Antibody Fv mutants against the transcriptional regulator MraZ

The target is MraZ, a transcriptional regulator from Mesomycoplasma hyopneumoniae. The site spans exposed strands and the loops and helices beside them.

Target sequence: MFGTVFRILDEKNRIVMPPAFRNELEGDFYISANLEKILEIRSQTEFDLLAQKIGKANSLDPKLRDFARYFFGNTVKVSADKQGRFLIPKNLLDLATISKNLYLIGVNNKIEIWPEQRYEQFYAKFSDSEMTADLEKELLKSGVEL

Starting Fv: VH: QVQLQESGPGLVKPSETLSLTCTVSGFPISFAAAHWVRQAPGKGLEWLGVIFNDGYAYYNTPFTSRLTISVDTSKNQFSLKLSSVTAADTAVYYCARFRYSSSSHWGQGTLVTVSS VL: EIVLTQSPDFQSVTPKEKVTITCRASQSINNYLHWYQQKPDQSPKLLIKHASTLESGIPSRFSGSGSGTDFTLTINSLEAEDAATYYCQQYDSIPITFGQGTKLEIK

Predicted starting complex, target first:
Amino acid sequence: MFGTVFRILDEKNRIVMPPAFRNELEGDFYISANLEKILEIRSQTEFDLLAQKIGKANSLDPKLRDFARYFFGNTVKVSADKQGRFLIPKNLLDLATISKNLYLIGVNNKIEIWPEQRYEQFYAKFSDSEMTADLEKELLKSGVEL
Amino acid sequence: QVQLQESGPGLVKPSETLSLTCTVSGFPISFAAAHWVRQAPGKGLEWLGVIFNDGYAYYNTPFTSRLTISVDTSKNQFSLKLSSVTAADTAVYYCARFRYSSSSHWGQGTLVTVSS
Amino acid sequence: EIVLTQSPDFQSVTPKEKVTITCRASQSINNYLHWYQQKPDQSPKLLIKHASTLESGIPSRFSGSGSGTDFTLTINSLEAEDAATYYCQQYDSIPITFGQGTKLEIK
């Protein structure tokens, strides 16, 4: 999944799932919050893979158990209605500081949901040539050549 | 700096289709949503609809049967078509970008007169 | 649909006086309300966003207040250039709606 799509919440906290993203989701899907308080959407398949990894890692480490409580405690399973709309629970909207306007960003195997201003501030950083030069250096150190 | 500019014919005959174009600059249209608003002479503002950057559109209820809003990302343009027009559709037509976290931007508007 | 009712529809005012315009929503819209100024043959100009946040470049004599259903635009010392029509707009839900407008004239 990739690309950026703008959406506006309706009065019932619903948005239309972009058709391009809907084709890659397998019916019902999961909304979670990450440690940066960005919302994430995963297909059933991708969520199950992630849940297995978290389950294996957290049995004896208190910090990993705390993460699992945070992550799974803020996860909901949702489906789109006949018009392709899905509900974002208010507690997740509050956690991510999402009011009305938001972006959905396809990030390979998941969709991220960002508040309007936070995403625009993030994206604006890529107009800074010094910032982009520093990022290219970090990518090369990690073995990524563009 | 974001700029929006409406263009299209200023005169349309009754029963025909009103067609307008909104050209956007200073902002990537791939991240845009565009609203269409009209104002009849001496009247208030009336919201027509919105289109998102992926081509999904939402129309105000009175217009759902006559209105089509579209986007052409290769031309940096949003378009409006209103079919079966009457004198009641005479108005200044605006395209606009409404933001919660930043400024709202309006085009200059274009007057469309529906007359025989 | 959320109906916005402005008051008054029209007001003739003396320079340097305080002017108050109200906007009432048919249901709660939290703070999802903008105020616009429109002069003849011009597009609407944003004055106040989010009910109370002054837009950059707008004179400080303009202020907004309220939340929920009752909102107020205040011009603390009216100037001649403030003669215009003023609109409130809600963006809490689609369809986006506007108040019917308040026309201010000098004298």

All structures and binding changes here are computed predictions, with nothing measured at the bench. Numbering is sequential along each chain. Binder residues are marked VH or VL, and unmarked residues belong to MraZ.

Initially, CDR-H2 lies along the target's Thr4 to Ile8 strand, CDR-H3 faces Glu116 and Glu120 on a helix, and VL reaches the loop residues Glu11 and Lys100. Each mutant is made from the best design so far, called the parent.

1. Q: How does VH N53W + F98S + S101L fare?
A: It scores far below the parent, and no reliable pose emerges. In the parent, VH Asn53 hydrogen-bonds to the backbone of Thr4 and Phe6, VH Ser101 touches Glu116 and Gln117, and VH Phe98 has no steady partner. Tryptophan probably cannot reproduce the small amide's fit against the strand, though any of the mutations could contribute.

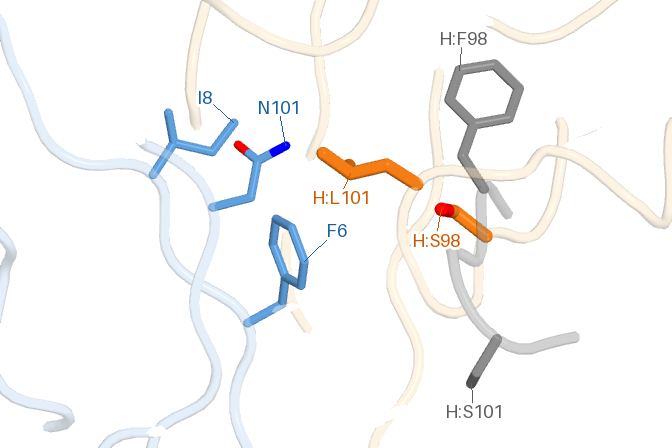
VH S101L + F98S near target Phe6, Ile8 and Asn101, with the old binder laid onto the new pose, old side chains gray, new ones orange and target residues blue. Throughout, dashed lines are the polar contacts of just the one model drawn; the text counts only contacts that most of the models share.

2. Q: What comes of VH A34L with VL N30G + D92L?
A: The mutant scores about level with the parent, which stays. VL Leu92 still rests against Lys100 but gives up the salt bridge and backbone hydrogen bond that VL Asp92 makes there. The other two positions make no steady contact before or after. New contacts elsewhere, such as VL Tyr32 hydrogen-bonding to Ser99, may compensate.

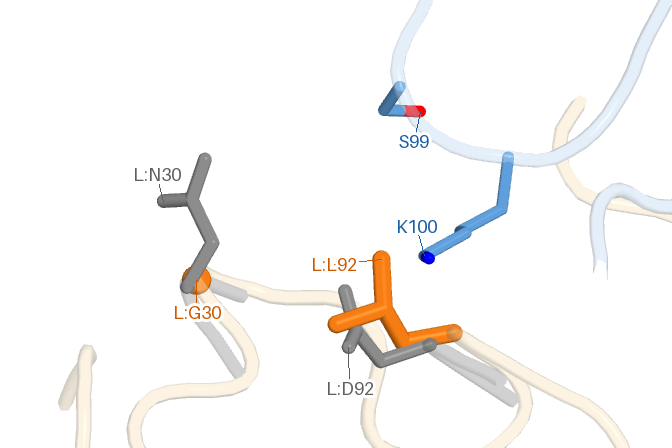
VL D92L + N30G near target Ser99 and Lys100, with the old binder overlaid on the new pose.

3. Q: Where does VH F31L + Y56I with VL Y32L land?
A: About even with the parent, so it is not kept. VH Leu31 loses the phenylalanine's contact with Tyr123, VH Ile56 trades Val16 for Arg7 and Pro19, and VL Leu32 holds Lys100 but not Ser99. Meanwhile VH Ile29 picks up Tyr103 and Tyr119, so the packing seems mainly to be redistributed.

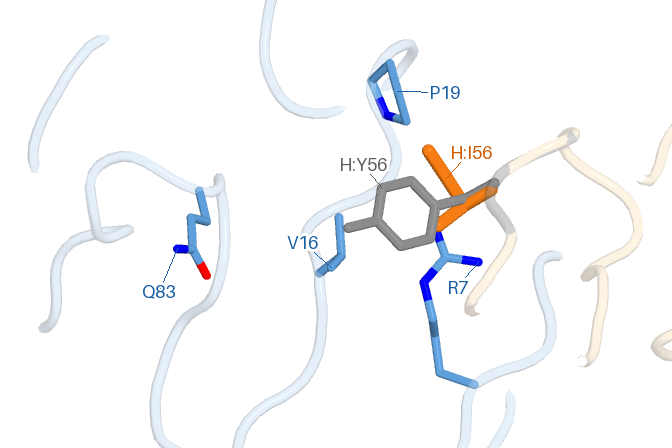
VH Y56I with target Arg7, Val16 and Pro19.

4. Q: What about VH D54Y + Y56I + S101N?
A: This mutant scores far below the parent and cannot be placed confidently on MraZ. VH Asp54 had packed against Val5 and paired with the positive Arg7, a salt bridge tyrosine cannot form. Since mutant 3 tolerates VH Y56I, suspicion falls on that lost charge or on enlarging VH Ser101 beside Glu116.

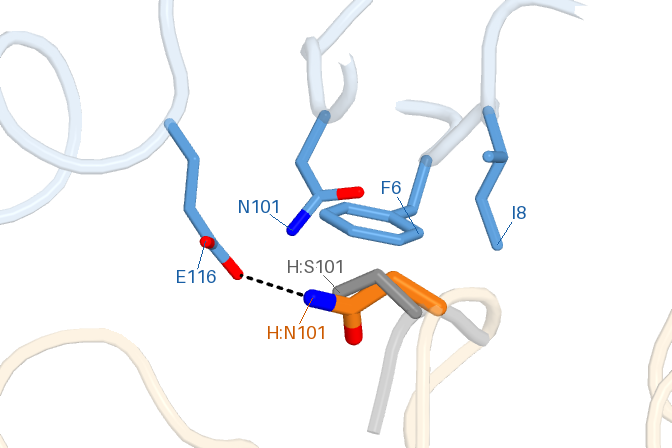
VH S101N with target Phe6, Ile8, Asn101 and Glu116, the old binder overlaid on the new pose.

5. Q: How does VH F31I with VL I29V + D92F compare?
A: It roughly ties, and the parent stays. VH Ile31 keeps Tyr123, adds Thr4 and bonds through its backbone to Tyr103. VL Phe92 loses the Lys100 salt bridge but keeps its backbone bond there, while gaining packing and a backbone bond with Glu11. VL position 29 stays out of steady contact. Again the salt bridge looks dispensable in this setting.

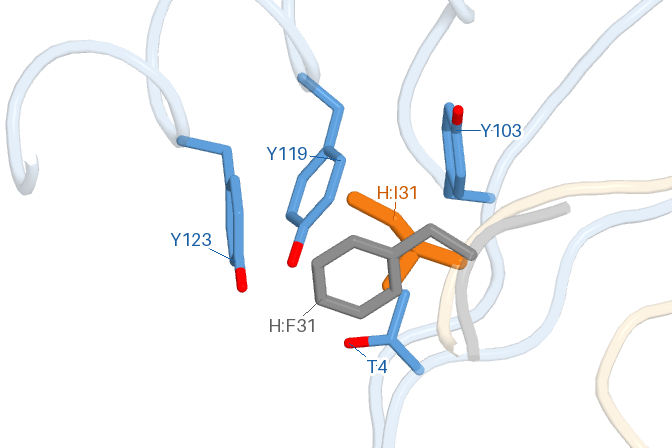
VH F31I among target Thr4, Tyr103, Tyr119 and Tyr123.

6. Q: What happens with VH A32S + F98D + Y100D?
A: It scores far above the parent and replaces it. VH Asp98 hydrogen-bonds to Asn101, where phenylalanine had no steady contact, and VH Ser32 grazes Phe6. VH Asp100 keeps the backbone bond to Glu116 despite bringing like charges together, while VH Arg99 loses its bridge to that glutamate. VH Ser101 also gains a bond to Asn101. A better polar match around Asn101 is a plausible cause, though no mutation is tested alone.

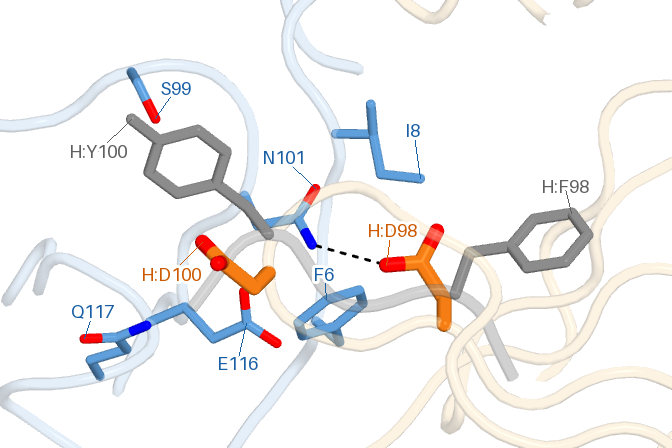
VH Y100D + F98D near target Ile8, Asn101, Glu116 and Gln117.

7. Q: What does VH D100E + S104D with VL Y91S do?
A: It scores much the same as the parent and is set aside. The longer VH Glu100 retains the backbone bond to Glu116 and reaches Gln117 with a hydrogen bond. VL Ser91 merely brushes Lys100, whereas tyrosine had packed against Ile8 and Lys100 and bonded to Asn101. VH position 104 has no steady partner either way. Gains and losses may cancel.

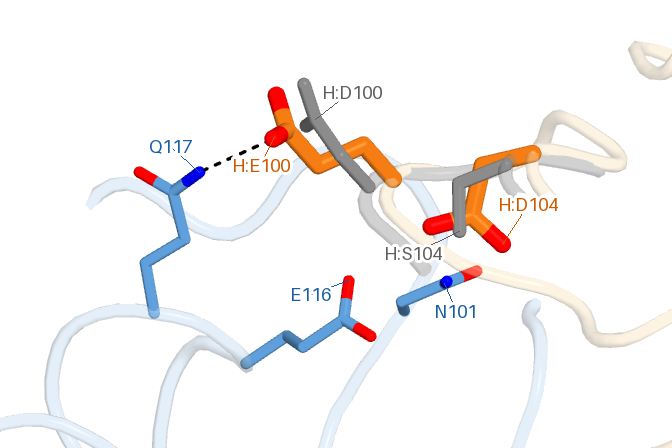
VH D100E + S104D with target Asn101, Glu116 and Gln117.

8. Q: How does VH F31L with VL Y91S + I96R fare?
A: Scoring above the parent, it becomes the new one. VH Leu31 keeps the phenylalanine's packing against Tyr103 and Tyr123 and its backbone bond to Tyr103. VL Ser91 again sheds most of the tyrosine's contacts, and VL Arg96 only just reaches Ile8. These contacts do not explain the gain.

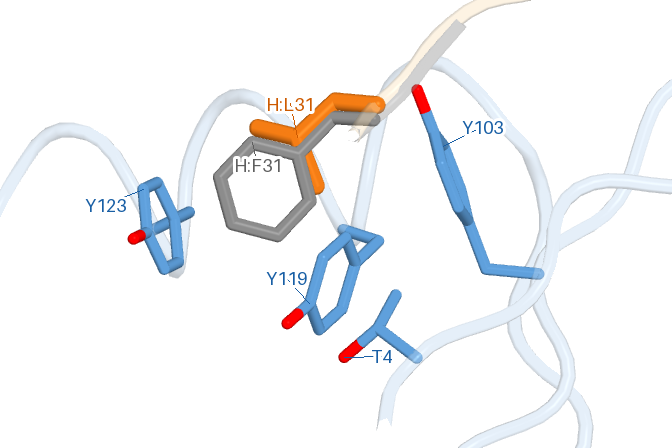
VH F31L among target Thr4, Tyr103, Tyr119 and Tyr123.

9. Q: What comes of VH Y56F + R99Y with VL S91Y?
A: The result is about level, so the parent stands. VH Tyr99 lies against Gln117 and Glu120 in place of the arginine's salt bridge, and VH Arg97 now pairs with Glu120, perhaps covering the loss. VH Phe56 keeps Val16 and adds Arg7, suggesting that the hydroxyl is unnecessary. The restored VL Tyr91 leans on Lys100.

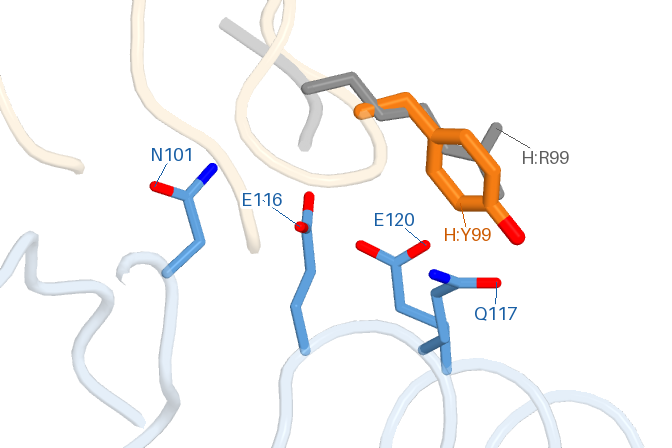
VH R99Y near target Glu116, Gln117 and Glu120.

10. Q: Where does VH L31Y + A33Y with VL S91R land?
A: Far below the parent. The pose shifts, VH Tyr31 loses the leucine's hold on Tyr103 and Tyr123, and VH Asn53 loses its bonds to the strand backbone. VH Tyr33 still meets Phe6, and VL Arg91 gains a backbone bond to Asn101. A ring in place of alanine's methyl group may push the Fv out of position, although the other mutations also add bulk.

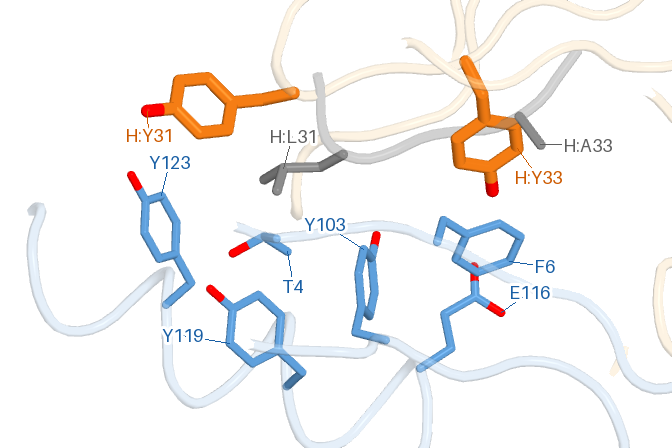
VH L31Y + A33Y with target Thr4, Phe6, Tyr103 and Tyr123.

11. Q: What about VH F52L + N53W with VL S93T?
A: It scores far below the parent, leaving the pose uncertain. VH Phe52 had covered Phe6, Arg7 and Ile8, next to the backbone bonds made by VH Asn53, and VL Ser93 had touched Glu11. VH N53W is shared with mutant 1, which strengthens the case for asparagine, but losing the neighbouring ring may also matter.

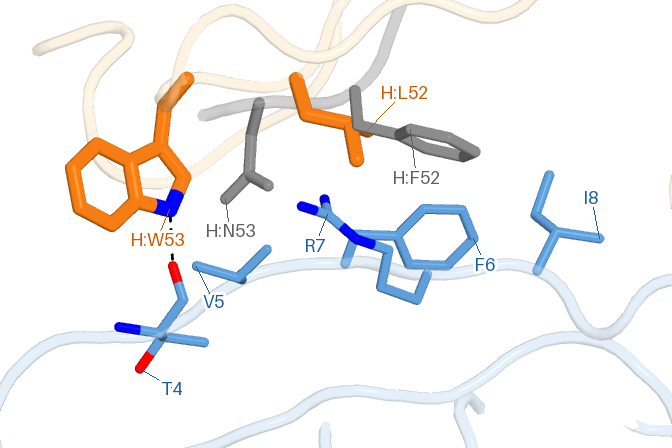
VH N53W + F52L along target Thr4 to Ile8.

12. Q: How does VH S32A + Y58E + D100R compare?
A: It scores on a par with the parent and is not carried forward. VH Arg100 replaces the like-charge pairing with salt bridges to Glu116 and Glu120, keeping the backbone bond. VH Glu58 loses most of the tyrosine's contact with Val16, and VH Ala32 grazes Phe6 as serine does. Either charge seems acceptable at VH position 100, perhaps because its recurring bond uses the main chain.

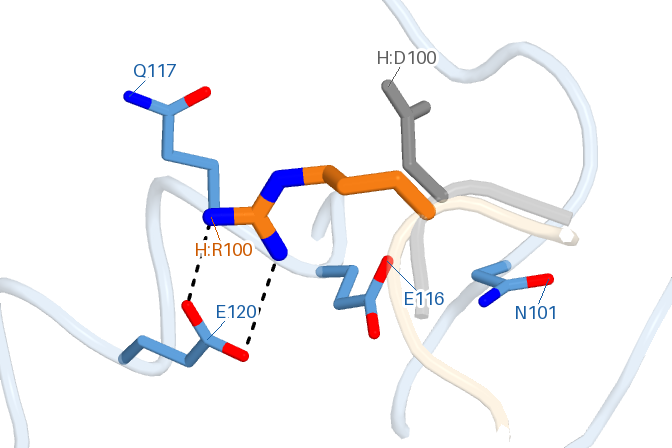
VH D100R near target Glu116, Gln117 and Glu120.

13. Q: What happens with VH L31I + S102G and VL D92N?
A: The mutant scores below the parent. VH Ile31 slips off Tyr103 and Tyr123. Neutral VL Asn92 keeps the backbone bond to Lys100 but loses the salt bridge and the bond to Glu11. VH position 102 has no steady contact, yet nearby VH Asp98 and VH Arg99 lose their bonds to Asn101 and Glu120. Since mutant 5 tolerates VH Ile31 and an uncharged VL position 92, glycine may be loosening CDR-H3, though the parents differ.

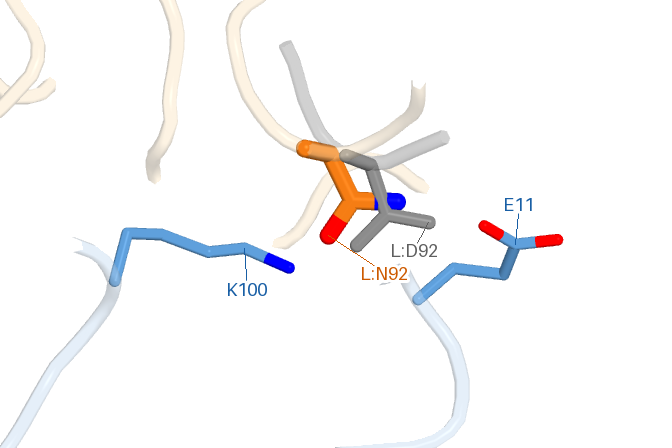
VL D92N with target Glu11 and Lys100.

14. Q: What does VH I29V + Y58E + S103Q do?
A: It scores above the parent and takes its place. VH positions 29 and 103 have no steady contact before or after, and VH Glu58 only skims Val16, where tyrosine had packed. VH Leu31 gains Thr4 and VH Tyr56 gains Arg7. Mutant 12 shows those same changes without a benefit, so the contacts leave this result unexplained.

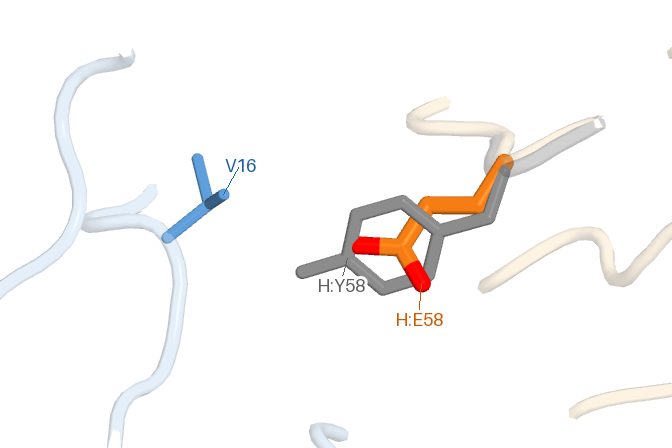
VH Y58E beside target Val16.

15. Q: How does VH D54F with VL Y32S + D92H fare?
A: It falls far below the parent, with no dependable pose. The mutations remove the acids that pair with Arg7 and Lys100, along with the VL Tyr32 ring against Lys100. As in mutant 4, an aromatic replaces VH Asp54, which points to the Arg7 salt bridge without clearing the VL mutations.

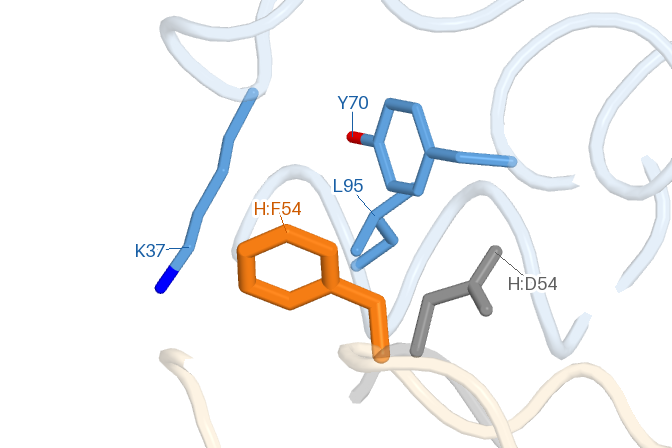
VH D54F with target Lys37, Tyr70 and Leu95, the old binder overlaid on the new pose.

16. Q: What comes of VH D98Y with VL Y32R + D92Y?
A: This mutant scores far below the parent. VH Tyr98 keeps Ile8 but loses the hydrogen bond to Asn101, and the backbone of VH Asp100 switches from Glu116 to Asn101. VL Tyr92 retains only packing against Glu11, while VL Arg32 sets a positive charge beside Lys100. That lysine thus loses an acidic partner and gains a repelling neighbour, which probably compounds the disturbance in CDR-H3.

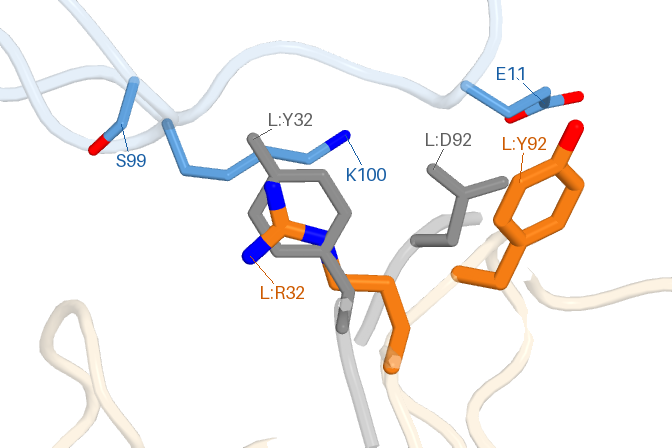
VL D92Y + Y32R near target Glu11, Ser99 and Lys100.

The best design overall is mutant 14, which scores far above the start and has a confidently predicted interface. It carries VH I29V + F31L + A32S + Y58E + F98D + Y100D + S103Q and VL Y91S + I96R, accumulated from mutants 6, 8 and 14.

Final Fv: VH: QVQLQESGPGLVKPSETLSLTCTVSGFPVSLSAAHWVRQAPGKGLEWLGVIFNDGYAEYNTPFTSRLTISVDTSKNQFSLKLSSVTAADTAVYYCARDRDSSQSHWGQGTLVTVSS VL: EIVLTQSPDFQSVTPKEKVTITCRASQSINNYLHWYQQKPDQSPKLLIKHASTLESGIPSRFSGSGSGTDFTLTINSLEAEDAATYYCQQSDSIPRTFGQGTKLEIK

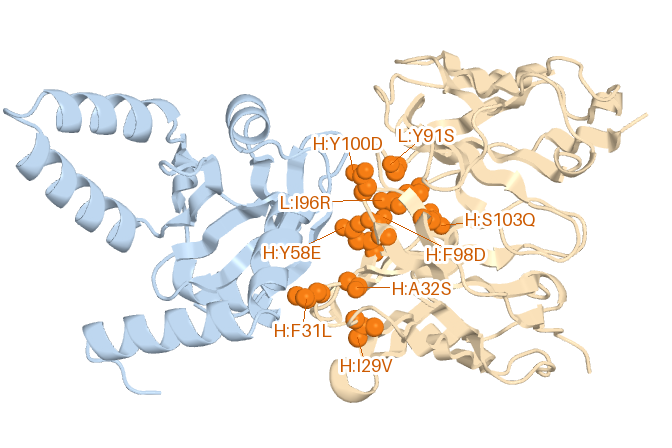
The whole final complex, with MraZ pale blue, the Fv pale orange and side chains that differ from the start as orange spheres.

What does MraZ want from a binder? The mutations come in groups, so each preference is an inference. Along the Thr4 to Ile8 strand, the predictions favor an aromatic VH Phe52 for packing, a small amide at VH Asn53 for bonding to the backbone, an acidic VH Asp54 opposite Arg7 and a small VH Ala33 against Phe6. Every mutant with an aromatic at VH position 33, 53 or 54 scores far below its parent.

Beside the strand, they favor the small, polar VH Asp98 over an aromatic at Asn101, and a hydrophobic residue such as VH Leu31 against Tyr123. VL Tyr32 and VL Asp92 suit Lys100. That aspartate can sometimes give way to leucine or phenylalanine, but removing it while adding a positive charge nearby is best avoided. VH positions 56, 99 and 100 accept varied side chains, and extra salt bridges to the acidic helix bring no evident gain in predicted binding.